Scientist: The target is acyl-coenzyme A thioesterase 13, and the binder is an antibody Fv. Where does it sit?

Colleague: Along the target's N-terminal strand and flanking loops, and against a hydrophobic helix beside them. All the structures and binding outcomes we discuss come from computation, not measurement.

Scientist: Here is the target sequence: MVRKVTLVSAAPGKVICEMKVEEQHTNKTGTLHGGMTATLVDVISSLALLCTERGTSGVSVDMNITYISPVKMGEDILITAHVLKEGRSISFASVDLTNKATGKLIAQGRHTKHMGNRPSEGNVKKSNNERPE

And the starting design: VH: DVQLQESGPSLVKPSQTLSLTCSVTGDSIRRDDWSWIRKFPGNRLEYMGYVFQADFTNYNPSLKSRISITRDTSKNQYYLDLNSVTTEDTATYYCANFLKQYWGQGTLVTVSA VL: DIVLTQSPATLSVTPGNSVSLSCRASQSIDASLHWYQQKSHESPRLLIKFSSMRLSGIPSRFSGSGSGTDFTLSINSVETEDFGMYFCQQSSISPFTFGGGTKLEIK

Backbone model:
């Protein structure tokens, strides 16, 4: 079954998603499963990286998640991702999960991603195109 | 280069399910985000929905109860199912890579009895 | 829903001249506006994302500007390959609506 997450907004280096916590997202006590939180951090931070000039999501190097408060089945959460910095090879993103109704912080994630080398240049080599910035 | 190609029936009867396939070549669909968009007669475009990494989906609220977008990474394909169609669903259907340059060629689907 | 109004509906231009296409939002969408091109008998393609971020491979004669409610796609020195339909789309508030389009045609 496909997971239903609403993309509320996409802005430069920022996305906001919303999800209602449903039974398939919860542990036995009816609160959001820590594995689902990790998946949201991974996926939504990657979506934020698409909202940059580079526009690629890269691959995970490190992901840190702090679980702060539970959220129960039936409640809505906001998942807000920011690109903190997009370096040449390494990008940094943050993801906050908050309770939509109360604003209470549920979890915070940091995601460090490797952007990889540039795709094939075709017939143009990367020789004299570097510029100091 | 990524290429997208829509396939499926060109004619569907009212009340049936419209099912389309988008075949992707040149890259894996595993880690990107994939959408369906339709163009009605008169040049009106409507986003229908997206399937994200890890099979997360976003659907246009106007279609929420009728639409399903799924993917099969082993075939490098993703799919649109639109239930209970009416003549108002007659449109050209496009698959596209979310916030990327190119779309598929489009496939015209006519809903009529 | 956010309404995007594109003007003019049709814009006639002689190749070599420059044009500006307008997209106006019914409320502020900050910089969350995207421009698409659809040439005759071709698929749409994304030219510019987030108002001013030109995608790789898009000619530098295309540029975008604007924030808030008023957005412009500029084409400096229009080439014959540029004729076709141009659409804007917003991503500030779901559902991500499109404008009605501007047809760019030869004068």
């Amino acid at each position: 079954m496909v997971r239903k997450v609403t993309l509320v907004s996409a802005a430069p280096g920022k996305v906001i998603c919303e999800m209602k916590v449903e039974e398939q997202h919860t542990n036995k006590t009816g609160t959001l499963h820590g594995g689902m939180t990790a998946t949201l951090v991974d996926v939504i931070s990657s979506l934020a990286l698409l909202c940059t000039e580079r526009g690629t999501s890269g691959v995970s190097v490190d992901m840190n998640i702090t679980y702060i408060s539970p959220v129960k089945m039936g409640e809505d959460i906001l998942i807000t991702a920011h690109v903190l910095k997009e370096g040449r090879s390494i990008s940094f993103a943050s993801v906050d999960l908050t309770n939509k109704a109360t604003g209470k912080l549920i979890a915070q994630g940091r995601h460090t991603k490797h952007m990889g080398n540039r795709p094939s240049e075709g017939n143009v080599k990367k020789s004299n195109n570097e510029r100091p910035e | 280069d990524v290429q997208l190609q829509e396939s499926g029936p060109s004619l569907v009867k009212p009340s049936q399910t419209l099912s389309l396939t988008c075949s992707v070549t040149g890259d894996s669909i595993r880690r990107d985000d994939w959408s369906w968009i339709r163009k009605f007669p008169g040049n009106r475009l409507e986003y229908m929905g997206y399937v994200f990494q890890a099979d997360f989906t976003n659907y246009n609220p106007s279609l929420k109860s009728r639409i399903s977008i799924t993917r099969d990474t082993s075939k490098n394909q993703y799919y649109l199912d639109l239930n209970s169609v009416t003549t108002e669903d007659t449109a050209t259907y496009y698959c596209a890579n979310f916030l990327k340059q190119y779309w598929g060629q489009g496939t015209l689907v006519t809903v009529s009895a | 829903d956010i309404v995007l109004t594109q003007s003019p509906a049709t814009l006639s231009v002689t190749p070599g001249n420059s044009v500006s296409l307008s997209c106006r939002a019914s409320q502020s969408i900050d910089a969350s506006l995207h421009w698409y091109q659809q040439k005759s008998h071709e698929s749409p393609r994304l030219l510019i994302k987030f108002s001013s971020m030109r995608l790789s491979g898009i000619p530098s004669r295309f540029s975008g500007s604007g924030s808030g409610t008023d957005f412009t796609l500029s084409i400096n020195s229009v080439e014959t390959e540029d004729f076709g339909m141009y659409f804007c789309q917003q991503s500030s508030i779901s559902p991500f609506t499109f404008g009605g389009g501007t047809k760019l045609e030869i004068k």

Numbering runs sequentially along each chain, with no antibody scheme. Each round is compared with the reference, the best design so far. What does heavy-chain D33Y do?

Colleague: Asp33, in CDR-H1, only grazes the target's Leu47 and Leu50. With tyrosine, the modelled interface is about as good, so the reference stays. The ring does rest against both leucines, but that added contact brings no clear benefit.

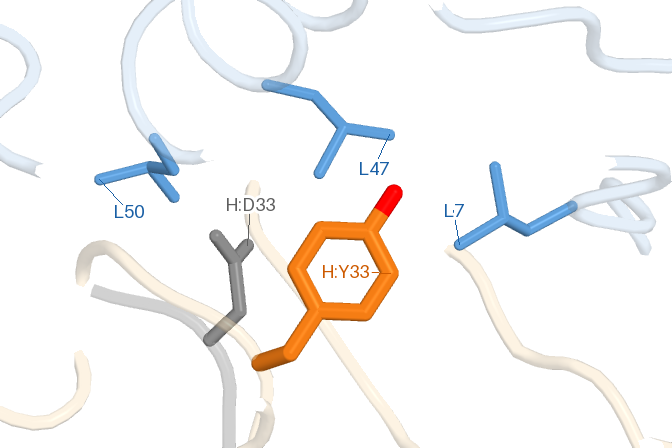
Heavy-chain D33Y near target Leu7, Leu47 and Leu50, with the old side chain gray, the new one orange and target residues blue. Each close-up shows one of several predicted models, with close polar atoms joined by dashes; only those that persist from model to model count as bonds in the text.

Scientist: What about light-chain F96L?

Colleague: Phe96, in CDR-L3, lies against Leu7, Val8 and Ser9 of the target strand. The mutation is heavily disfavored by the calculation. No reliable binding arrangement emerges, so I can only infer that leucine cannot replace the broad ring supporting that strand.

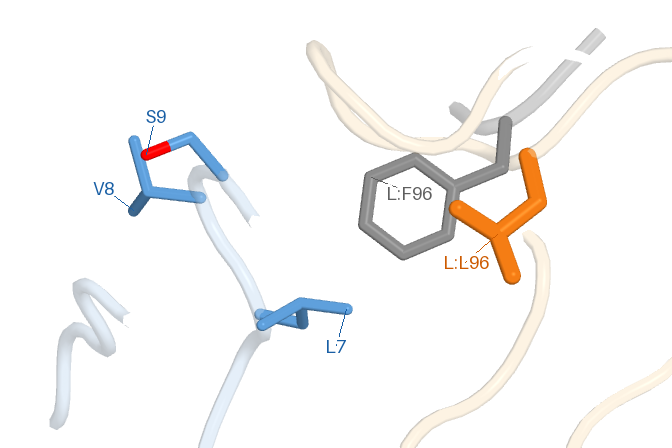
Light-chain F96L beside target Leu7, Val8 and Ser9.

Scientist: And light-chain A31F?

Colleague: Ala31, in CDR-L1, touches the target's Pro12. This variant is expected to be a much weaker binder. Phenylalanine still meets Pro12, but heavy-chain Phe98 loses contact with target Leu47. Perhaps the extra bulk shifts how the antibody sits.

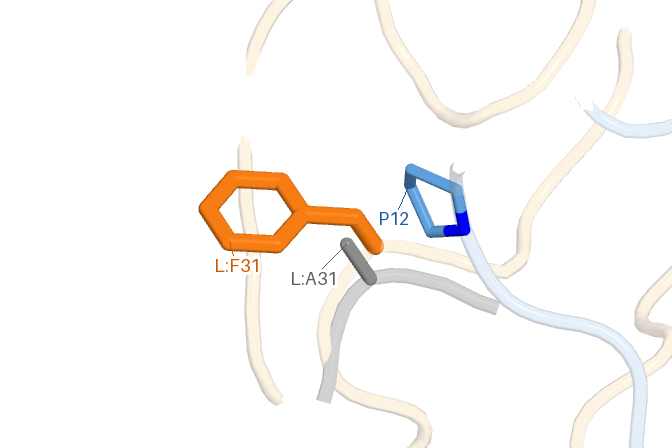
Light-chain A31F beside target Pro12.

Scientist: How does heavy-chain Q53F fare?

Colleague: Gln53, in CDR-H2, leans on Val43 of the target helix. The mutant underperforms in silico. Its ring reaches target Ser46 as well as Val43, while heavy-chain Thr57 parts from target Val2. A flexible, polar side chain may fit here more easily than a rigid ring.

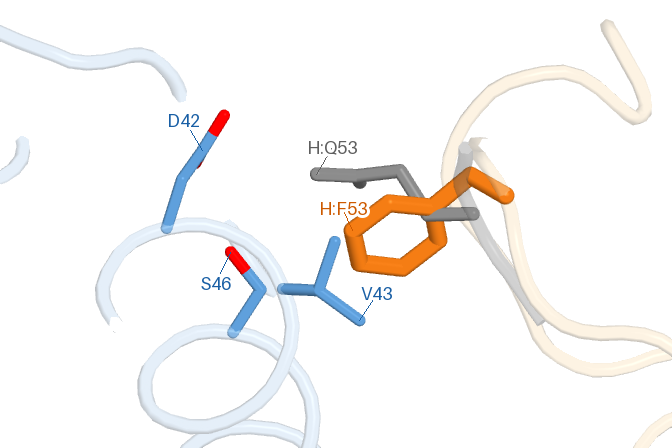
Heavy-chain Q53F with target Asp42, Val43 and Ser46.

Scientist: What happens with light-chain M53W?

Colleague: Met53, in CDR-L2, contacts the target's Glu53. The modelled interface improves, and this becomes the reference. Tryptophan spans target Pro12, Thr52 and Glu53, and light-chain Lys49 gains a hydrogen bond to the Glu53 backbone, although heavy-chain Phe98 loses target Leu47. The broad indole probably helps by bridging neighboring target loops.

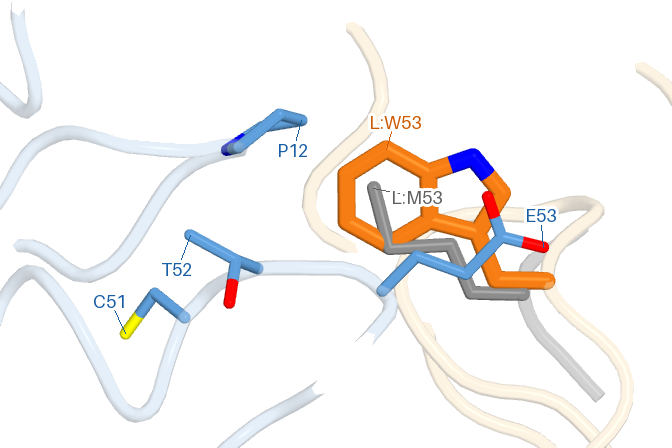
Light-chain M53W with target Pro12, Cys51, Thr52 and Glu53.

Scientist: With that tryptophan in place, what about heavy-chain N58Y?

Colleague: Asn58, in CDR-H2, touches the target's Thr6 and Leu7 and hydrogen-bonds to the Leu7 backbone. The calculation shows no real preference, so asparagine stays. Tyrosine retains only Thr6, while heavy-chain Phe52 picks up target Val5. The losses and gains may cancel.

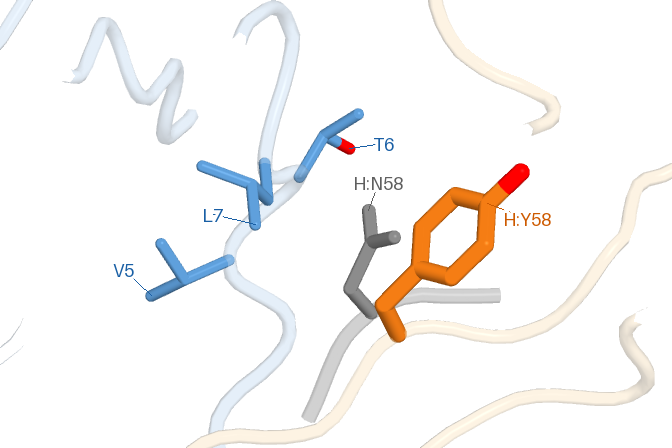
Heavy-chain N58Y along target Val5, Thr6 and Leu7.

Scientist: And light-chain S92V?

Colleague: Ser92, in CDR-L3, hydrogen-bonds through its backbone to the target's Ser9. The modelled interface deteriorates with valine. Yet valine touches Ser9 and forms a backbone-to-backbone hydrogen bond with it, so the contacts do not explain the result.

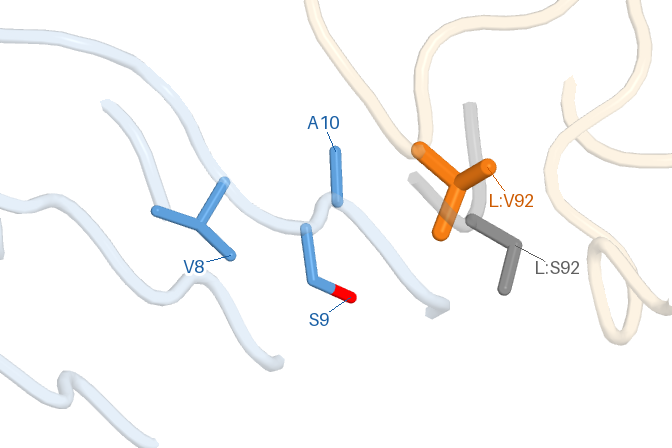
Light-chain S92V along target Val8, Ser9 and Ala10.

Scientist: What does heavy-chain D55G change?

Colleague: Asp55, in CDR-H2, pairs its backbone with that of the target's Arg3. The variant performs about equally in silico and is not kept. Glycine hardly reaches Arg3. Heavy-chain Phe98 regains target Leu47, but heavy-chain Thr57 loses target Val2, and heavy-chain Lys100 and light-chain Lys49 lose hydrogen bonds to target Gly55 and Glu53, respectively. Why those losses cost so little is unclear.

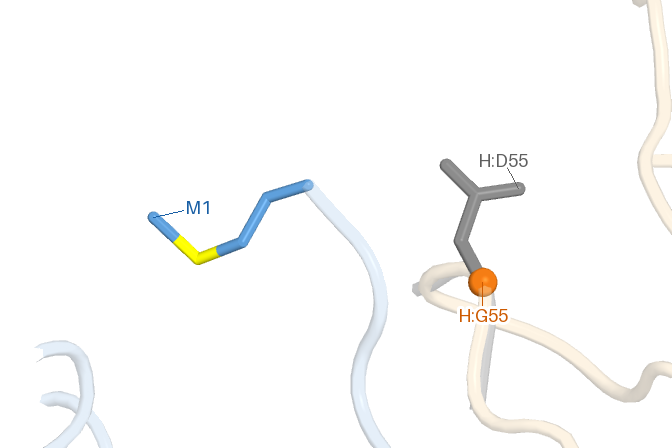
Heavy-chain D55G near target Met1.

Scientist: How about light-chain F96P?

Colleague: This replaces the ring lying across target Leu7, Val8 and Ser9. The design is expected to be a weaker binder. Proline makes no lasting target contact, though heavy-chain Phe98 recovers target Leu47. Together with the leucine result, this suggests the position needs a large, flat side chain.

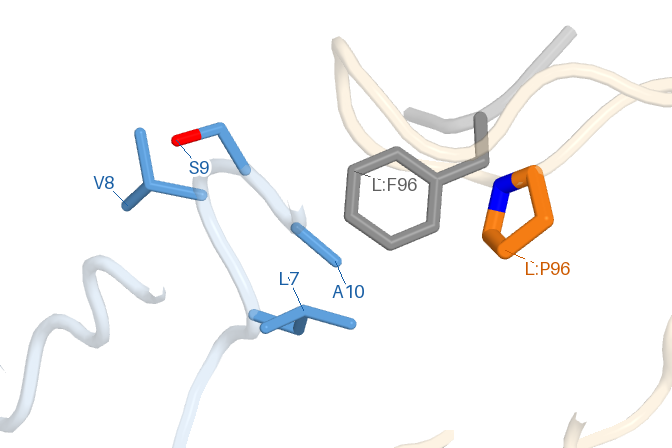
Light-chain F96P with target Leu7, Val8, Ser9 and Ala10.

Scientist: What comes of heavy-chain T57V and light-chain S91T in the same round?

Colleague: Thr57, in CDR-H2, touches target Val2, pairs backbones with Arg3 and Val5, and also hydrogen-bonds through its side chain to the Arg3 backbone. Ser91, in CDR-L3, rests against target Ala10 and hydrogen-bonds to its backbone. The pair outperforms the reference in silico, and both mutations carry forward.

Val57 gives up the side-chain bond but keeps the backbone pairing and touches target Lys4 as well as Val2. Thr91 keeps the Ala10 hydrogen bonds with less packing, and heavy-chain Phe52 gains target Val5. Since the mutations arrive together, neither can take the credit alone.

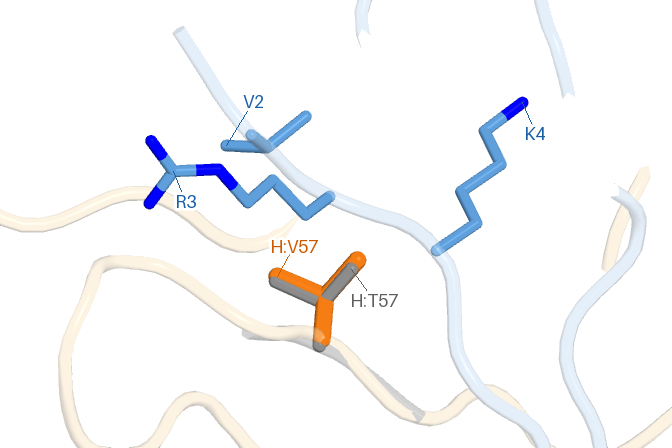
Heavy-chain T57V beside target Val2, Arg3 and Lys4.

Scientist: From there, what about heavy-chain V57G?

Colleague: Val57 has those side-chain contacts with target Val2 and Lys4, plus its backbone pairing. Glycine is favored by the calculation and enters the reference. It retains just the pairing with target Arg3 and Val5, but its heavy-chain neighbors gain: Tyr50 hydrogen-bonds to the target's Leu7 backbone, Asn58 bonds to target Thr6, and Phe52 meets target Leu47. Glycine's backbone freedom may let the loop settle more comfortably.

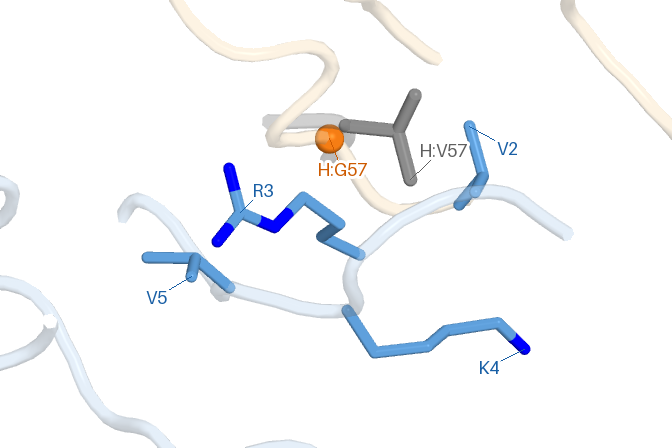
Heavy-chain V57G with target Val2, Arg3, Lys4 and Val5.

Scientist: What is the result for heavy-chain Q53R?

Colleague: Gln53 still sits against target Val43. The modelled interface is essentially no better or worse, and glutamine remains. Arginine keeps Val43 and adds a hydrogen bond to target Ser57, but approaches the target's positively charged Lys113. Repulsion may offset the new bond.

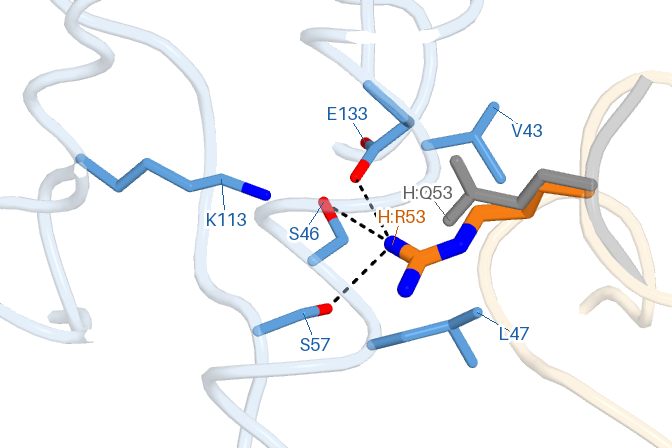
Heavy-chain Q53R amid target residues including Val43, Ser57 and Lys113.

Scientist: And heavy-chain G57S?

Colleague: Gly57 holds target Arg3 and Val5 through backbone hydrogen bonds. Serine is disfavored by the calculation. Those bonds survive, but the contacts that heavy-chain Tyr50, Phe52 and Asn58 gained with glycine disappear, and Asn58 bonds to the target's Leu7 backbone instead. Even a small side chain seems to hinder the arrangement glycine allows.

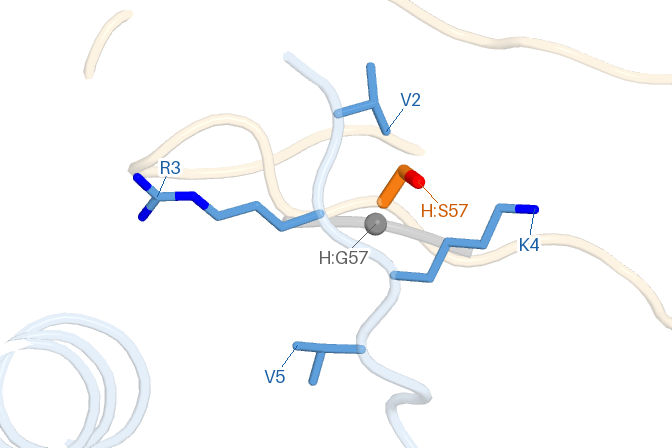
Heavy-chain G57S with target Val2, Arg3, Lys4 and Val5.

Scientist: What does heavy-chain Y59L do?

Colleague: Tyr59, in CDR-H2, lies against the target's Val2 and Lys4. The leucine variant underperforms in silico. It has no persistent target contact, and heavy-chain Asn58 trades its hydrogen bond with target Thr6 for simple packing. Leucine probably lacks the reach of the tyrosine ring.

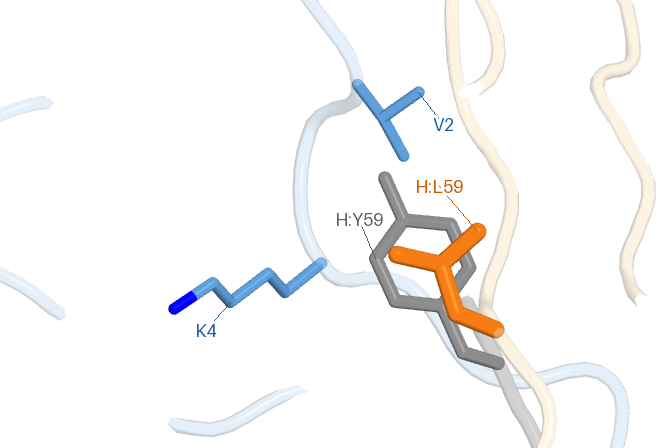
Heavy-chain Y59L near target Val2 and Lys4.

Scientist: Which design comes out best overall?

Colleague: The one with light-chain M53W and S91T and heavy-chain T57G, reached by way of valine. It is expected to be a much stronger binder than the start, and its interface is predicted with confidence.

Its sequence is: VH: DVQLQESGPSLVKPSQTLSLTCSVTGDSIRRDDWSWIRKFPGNRLEYMGYVFQADFGNYNPSLKSRISITRDTSKNQYYLDLNSVTTEDTATYYCANFLKQYWGQGTLVTVSA VL: DIVLTQSPATLSVTPGNSVSLSCRASQSIDASLHWYQQKSHESPRLLIKFSSWRLSGIPSRFSGSGSGTDFTLSINSVETEDFGMYFCQQTSISPFTFGGGTKLEIK

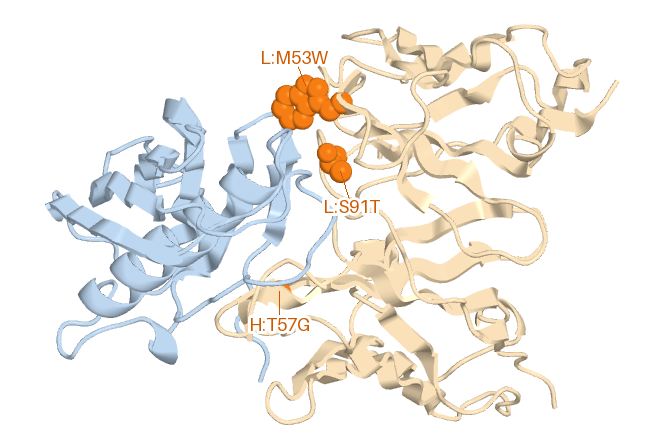
The final complex, with the target pale blue, the binder pale orange and side chains that differ from the start as orange spheres.

Scientist: So what does this target want from a binder?

Colleague: The predictions favor backbone pairing along its N-terminal stretch, supported by aromatic rings. Heavy-chain Asp55 and Gly57 pair with target Arg3, Gly57 also with Val5, and light-chain Thr91 and Ser94 with target Ala10 and Val8. Heavy-chain Phe52 and Phe56 cover the hydrophobic helix, though no round tests them.

On the light chain, the calculation prefers phenylalanine at 96, tryptophan at 53, a small alanine at 31 and serine at 92. On the heavy chain, it prefers glycine at 57, tyrosine at 59 and a flexible polar residue at 53. It disfavors removing the rings at light-chain 96 or heavy-chain 59, and adding rings at light-chain 31 or heavy-chain 53. Extra contact at the mutated residue is not enough by itself, and the favored side chain can be the one that lets its neighbors fit.